The binder covered a largely nonpolar surface of the cell division protein FtsA from the Terrabacteria group, formed by several β-strands and a neighboring helical stretch. The 65-residue minibinder laid its first helix along this surface, with its second helix and the following loop beside the strands and its third helix beside the target helix. All structures and outcomes reflect a model's predictions, not laboratory measurements.

Target sequence: MLKISDGAIVDVGGGTTGISILKDSKVIYVADEPTGGTHFSLVIAGAYKMPFEEADTYKRDEKNHKELTPVIKPVVDKVSSIINTHIKNHDVSEVYLVGGTCCFNNIEEMIEIYIKIPTIKPKNPLFVTPLGIALNCTQEIME

Starting binder sequence: SNQLMLIVLLIIFLAAAKKNGGDIKKAEKDFKKITKENQKKFPKYITEELIKQALDIMLDYFKNQ

Here is the predicted structure of the unmutated complex.
Amino acid sequence: MLKISDGAIVDVGGGTTGISILKDSKVIYVADEPTGGTHFSLVIAGAYKMPFEEADTYKRDEKNHKELTPVIKPVVDKVSSIINTHIKNHDVSEVYLVGGTCCFNNIEEMIEIYIKIPTIKPKNPLFVTPLGIALNCTQEIME
Amino acid sequence: SNQLMLIVLLIIFLAAAKKNGGDIKKAEKDFKKITKENQKKFPKYITEELIKQALDIMLDYFKNQ
């Protein structure tokens, strides 16, 4: 569970992975890397020999996530390696995932296995507004 | 990204509100102090516009509680 004042918030967005580290409710680190959800879709497109837009749609359907997991694992490992690079010199005890790519089933588990740090995403993905996400991060349960 | 930093700024306000026992005027003072310090260190990511946006969202949220 992300402490209200400490931890890393990682946004796996469409084209980038953003990282912000909080300590004592202050931002102590910020970074961006050019790896994100489009890389997942590109790998799927290549593996299934389909156009990018078709692969992106296929990825968004959670029924396909179990099948797609071994296909996207190399990109998840790259994202996880990026996270490790940015958090290694900061005493980070929790990672909180945000951004559209966190809707991929069990991605937080795959990342956690790699980085060895508790990795959490929103329980209710319908909290997609910045306010809803922030409330979820600072409160254990938002129901 | 702007979305990440907005989320982070909202978290800072909520933490300040919790620290101050729900006193929103004190939370606002703490938020402004913390975010101005963070803005000086990370001016590329934390802009005056984002700070104002986060503040407006949080004041509106607590007004409607």

Each candidate was made from the best design so far and compared with it. Swaps always refer to the binder, and residues of FtsA are marked as the target's.

With L10E, I11L and Y45E, the binder was expected to bind far less tightly. In helix 1, L10 had rested on target P130, L131 and A134, and I11 on target I9, A134, C137 and T138; Y45, in the loop after helix 2, had covered target V30. The candidate could not be placed reliably. Putting carboxylates against nonpolar surface was a plausible cost, but no single swap could be blamed.

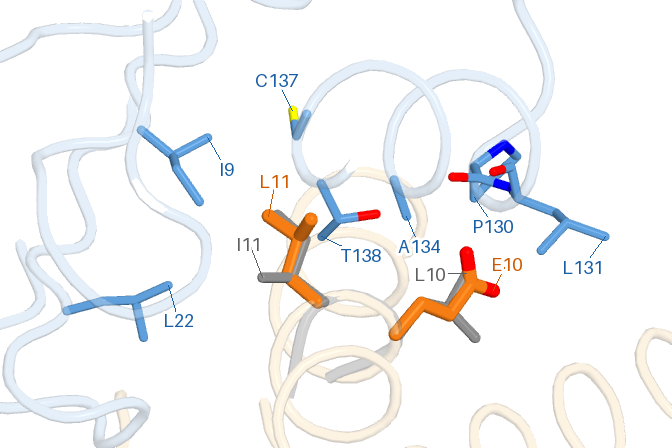
I11L and L10E, overlaid on the earlier pose near target I9, P130, L131 and A134, with old side chains gray, new ones orange and target residues blue. Here and below, any dashes link polar atoms that lie close in one sampled model; some don't hold up in repeat predictions, and the text doesn't count them.

L4T, L10A and I11V, when placed in the starting design, shifted predicted binding unfavorably. L4 had spanned target I9, D11, G18 and I19, whereas T4 engaged only D11, with a hydrogen bond. A10 merely grazed target P130 and A134, and V11 met target I4 and A134 but gave up I9, C137 and T138. Every swap shortened a helix 1 side chain, and the new hydrogen bond apparently did not repay the lost packing.

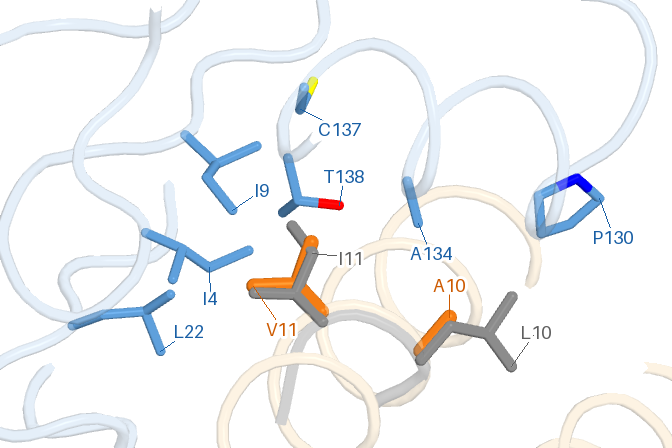
I11V and L10A beside target I4, I9, P130, A134, C137 and T138.

The pair L6M and M58D seemed, in the prediction, to hurt binding severely. L6 had leaned on target P130 from helix 1, and M58 on target L131 from helix 3. No dependable pose emerged. Methionine keeps leucine's nonpolar character, so an aspartate facing L131 was the likelier problem, although the swaps were not separated.

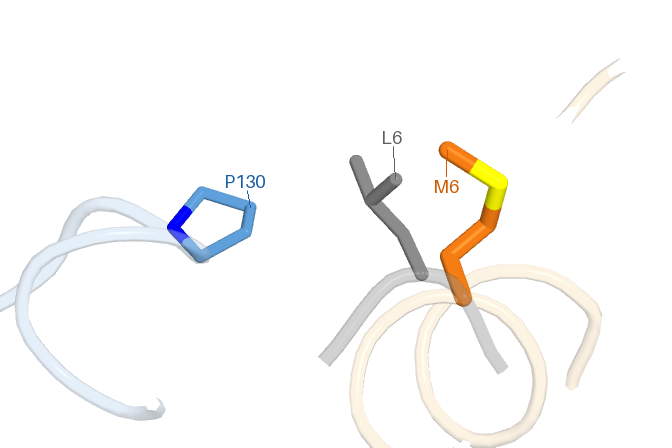
L6M, overlaid on the earlier pose beside target P130.

For I11V, F42L and Y61I, the computed verdict on binding was strongly unfavorable. Besides I11, this candidate altered the loop residue F42, which had lain along target V27, I28, Y29 and V30, and Y61 of helix 3, which had covered target L131 and L135. Its position on the target was left uncertain. All the replacements were hydrophobic but smaller, suggesting that size and shape mattered too.

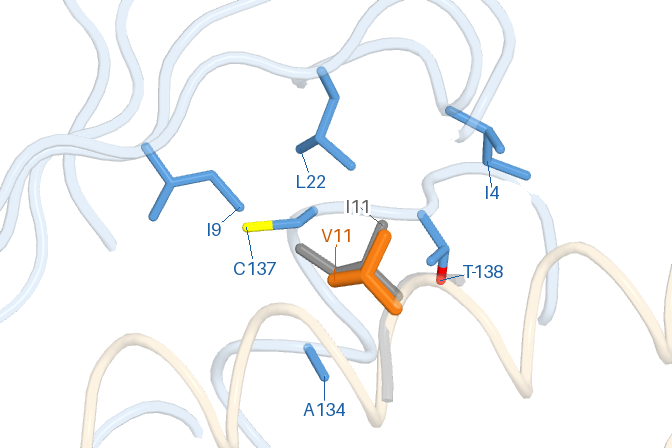
I11V with target I4, I9, L22, A134, C137 and T138.

Per the model, Q3Y probably enhanced recognition of the target. Near the start of helix 1, Q3 had only brushed target V128, P130 and I133. The tyrosine settled against target D11, V98, G99, P130 and I133. A broad ring presumably buried this mostly nonpolar patch better than a flexible amide could. This candidate became the best design so far.

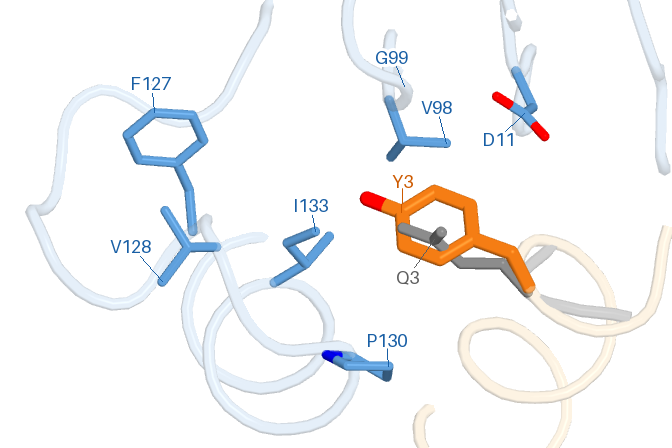
Q3Y among target D11, V98, G99, V128, P130 and I133.

Engineered into that design, I11A, E37D and Y45L were predicted to loosen binding greatly. A11 touched target I4 instead of A134, C137 and T138. In helix 2, E37 had formed a salt bridge with target K26, which the shorter aspartate did not maintain. L45 still reached target V30. The losses at positions 11 and 37 offered the readiest explanation, and the swaps were discarded.

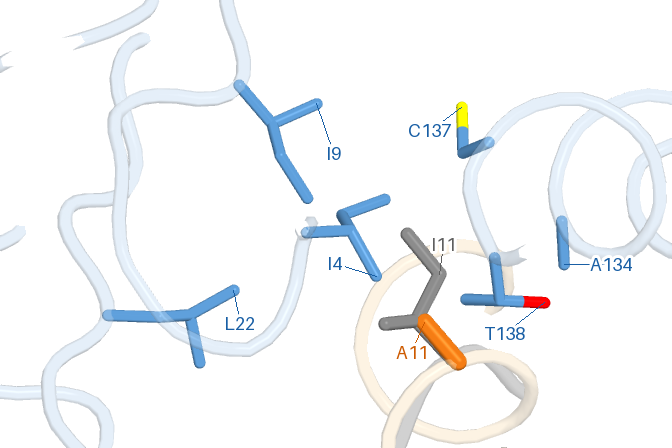
I11A near target I4, A134, C137 and T138.

With I34E and N38D, both in helix 2, the binder was expected to bind more tightly. I34 had simply lain against target K26, while E34 formed a salt bridge with it. D38 stayed against target V27 but lacked the hydrogen bond that N38 had made to its backbone. Elsewhere, binder Y45 gained a hydrogen bond to target D32, and binder I11 reached target L22. Charge pairing plausibly drove the gain, though neither swap was tested alone. Both were carried forward.

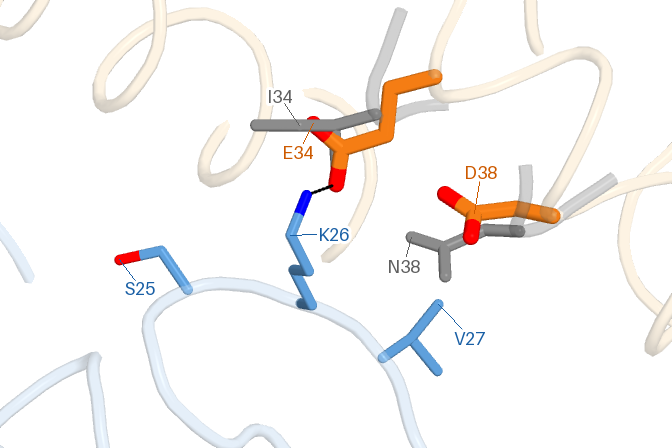
N38D and I34E beside target S25, K26 and V27.

L6V and E34W, when added to the best design so far, moved predicted binding in an unfavorable direction. V6 kept the contact with target P130. W34 lay against target S25, and the salt bridge to K26 disappeared. New contacts from binder V8 and I12 to target L22 evidently did not compensate, consistent with charge being more useful than bulk at position 34.

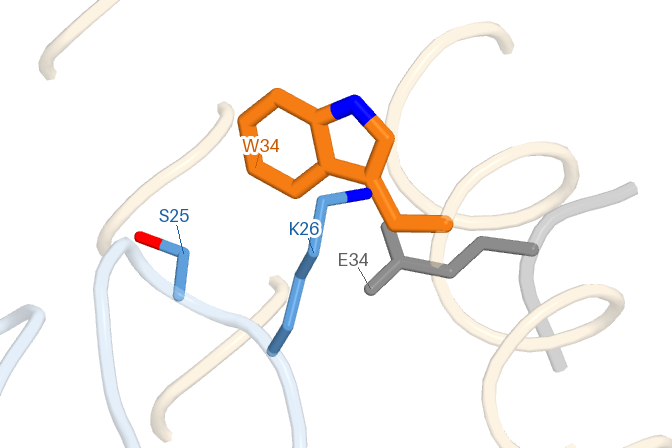
E34W next to target S25 and K26.

The single swap I7A appeared to hurt modelled binding. From helix 1, I7 had reached target V98, P130 and I133; alanine retained the latter two but fell short of V98. Binder L10 also lost target A134. The result suggested that position 7 needed enough nonpolar length to fill the space between the target's strands and helix.

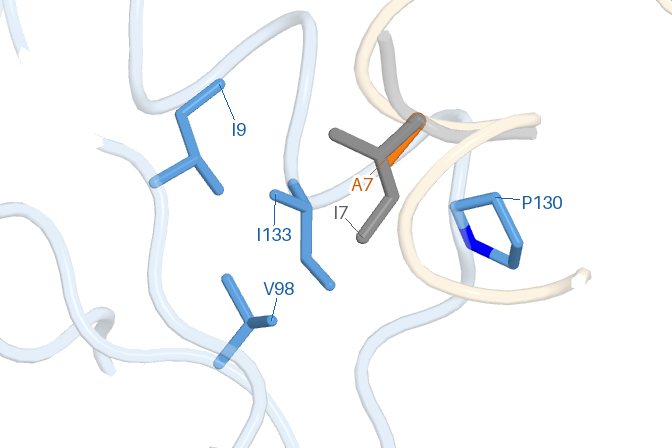
I7A with target I9, V98, P130 and I133.

For F42L, K44R and Y61M, the predicted effect on binding was strongly unfavorable. L42 held none of the phenylalanine's contacts along target V27 to V30. K44, in the same loop, had scarcely reached target D32, and R44 found no stable partner. M61 preserved the contacts with target L131 and L135 and added M142. The uncovered strand was therefore the most evident defect.

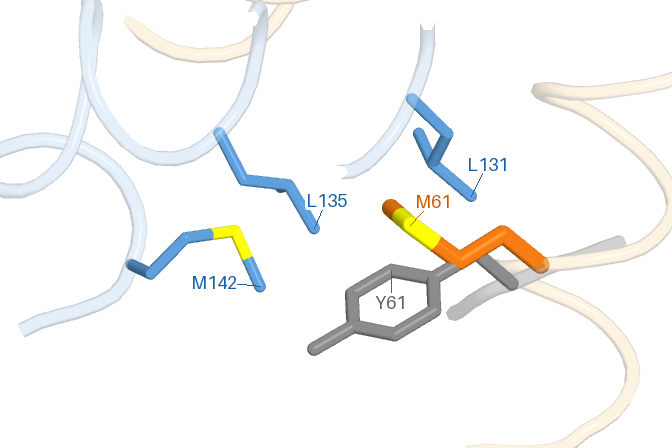
Y61M against target L131, L135 and M142.

According to the model, Y3T, L14K and E34R probably impaired recognition severely. T3 only skimmed target D11 and P130, where the tyrosine had been seated on V98 and P130. In helix 1, L14 had covered target A134, L135 and T138; K14 hydrogen-bonded to T138 and the L135 backbone but lost A134. R34 forfeited the salt bridge and brought positive charge to the region of target K26. Any of these changes could have contributed.

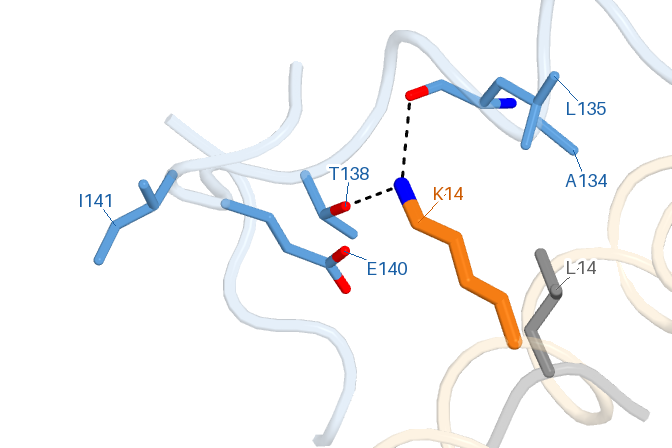
L14K near target A134, L135, T138, E140 and I141.

Introduced alone, F42I loosened predicted binding sharply. The isoleucine made just a glancing contact with target V27, where the ring had extended from V27 to V30. Binder D38 also lost target V27, and binder Y45 lost its hydrogen bond to target D32. A compact, branched side chain apparently could not replace a flat ring along this strand, and the neighboring contacts may have depended on that ring.

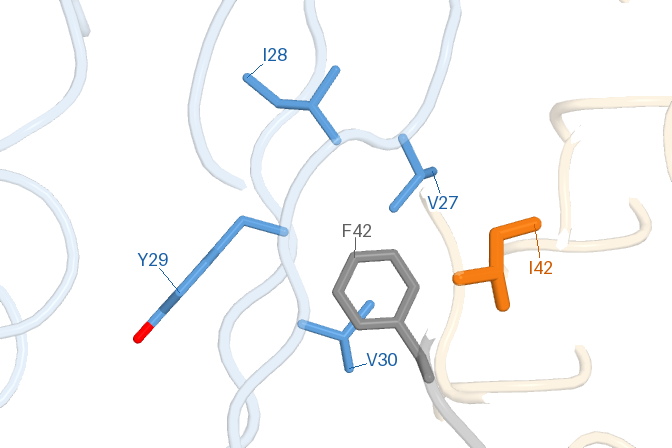
F42I alongside target V27, I28, Y29 and V30.

With I12T, A15V and G22L, tighter binding was expected. In helix 1, V15 rested on target S25, which alanine had hardly reached, while T12 gave up the faint contacts of I12 with target S25 and V27. Binder L22, in the loop after that helix, just grazed target M142. Hydrogen bonds appeared from binder Y3 to the backbone of target V128 and from binder K18 to that of target I141. Small gains around the rim may have added up, but no swap could be credited individually. All three were kept.

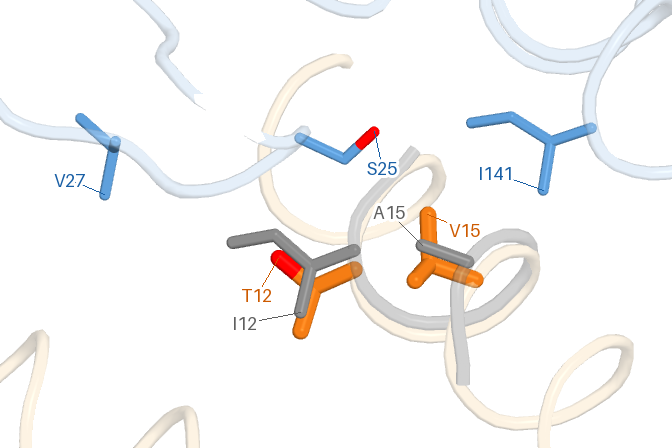
A15V and I12T near target S25, V27 and I141.

E34I and K63A, when placed in this new best design, shifted predicted binding very unfavorably. The restored isoleucine made no lasting contact, so the salt bridge from position 34 to target K26 was lost with nothing in return. Position 63, in helix 3, had no steady partner on the target as either lysine or alanine. This pointed to the glutamate, although an indirect effect of K63A could not be excluded.

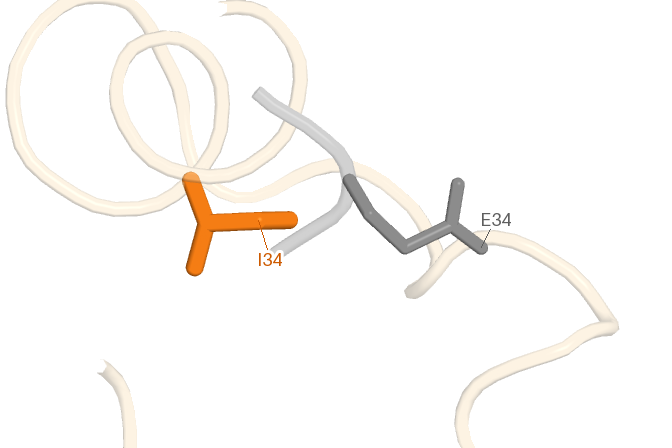
E34I, with the old binder overlaid on the new pose and no target residue close enough to be drawn.

Together, I7S, F42M and Y61W seemed to damage computed binding badly. S7 kept only target P130, losing V98 and I133, and M42 kept only target V30. W61 still covered target L131 and L135, though binder M58 lost L131. Since single swaps at positions 7 and 42 had each been unfavorable, the tryptophan could not be judged.

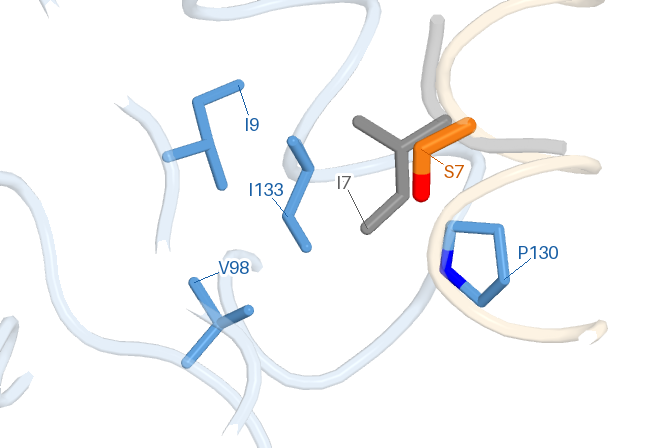
I7S with target I9, V98, P130 and I133.

For M5F, the modelled verdict on binding was unfavorable. In helix 1, both methionine and phenylalanine lay against target V30, and binder Y45 even gained packing against target D32. The contacts did not explain the decline.

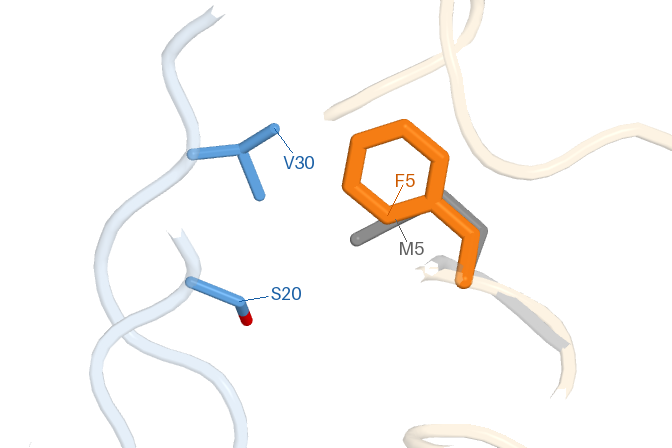
M5F beside target S20 and V30.

In the model, S1K and I7T probably weakened recognition greatly. At the binder's N-terminus, S1 had hydrogen-bonded to target D11; lysine, despite its complementary charge, found no steady contact. T7 kept target P130 and I133 but, like alanine and serine, missed V98. Binder L10 lost target A134, and binder Y61 lost target L131. Both swaps may have unsettled this end of helix 1.

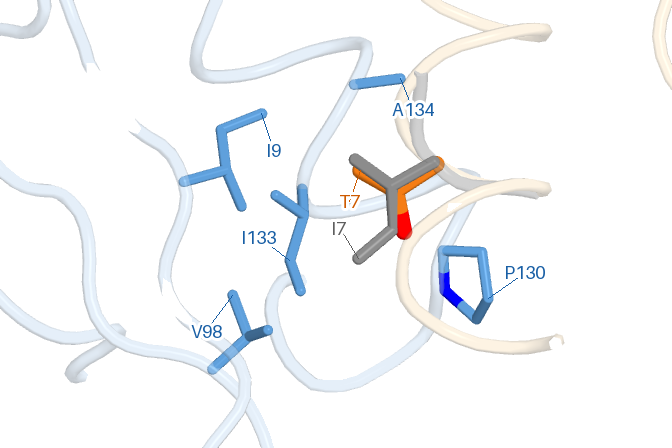
I7T near target I9, V98, P130, I133 and A134.

Built into the best design so far, L4W, L14V and F42T were predicted to loosen binding drastically. L4 had fitted against target I9, D11, G18, I19 and S20, L14 against the target helix, and F42 along target V27 to V30. The model found no convincing arrangement for this candidate. Tryptophan may have crowded its site while valine and threonine underfilled theirs, and losing F42 might have sufficed by itself.

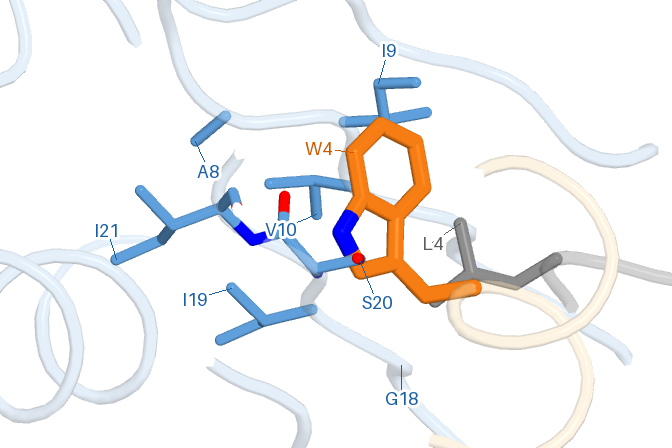
L4W, overlaid on the earlier pose near target I9, G18, I19 and S20.

The best design overall carried Q3Y, I12T, A15V, G22L, I34E and N38D. It was predicted to bind far better than the starting design, and its interface was modelled with confidence.

Final binder sequence: SNYLMLIVLLITFLVAAKKNGLDIKKAEKDFKKETKEDQKKFPKYITEELIKQALDIMLDYFKNQ

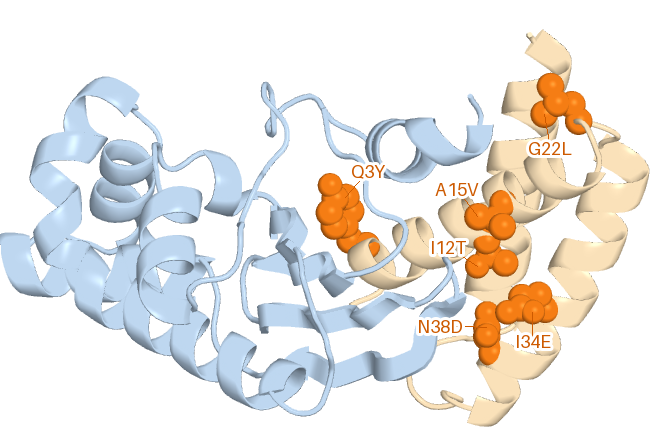
The whole final complex, with the target pale blue, the binder pale orange and side chains that differ from the start as orange spheres.

Overall, the predictions favored a well-filled nonpolar face on binder helix 1. Single swaps supported tyrosine at position 3, over target V98 and P130, isoleucine at 7, reaching target V98, and methionine over phenylalanine at 5. Combined swaps suggested keeping L4 against the target strands and L10, I11 and L14 against the target helix. In helix 3, I57, M58 and Y61 covered target L131, though their separate contributions remained unresolved. In the loop after helix 2, the predictions strongly favored phenylalanine at 42, along target V27 to V30; every candidate that replaced it fared far worse.

At the rim, the favored design had glutamate at 34 paired with target K26, and hydrogen bonds from binder S1 to target D11 and from binder Y45 to target D32. Binder K19 remained near target K26, an untested pairing of like charges. The predictions argued against shortening the central hydrophobic side chains, placing charges on the nonpolar surface, removing the acid at 34, and assuming that one hydrophobic residue could stand in for another.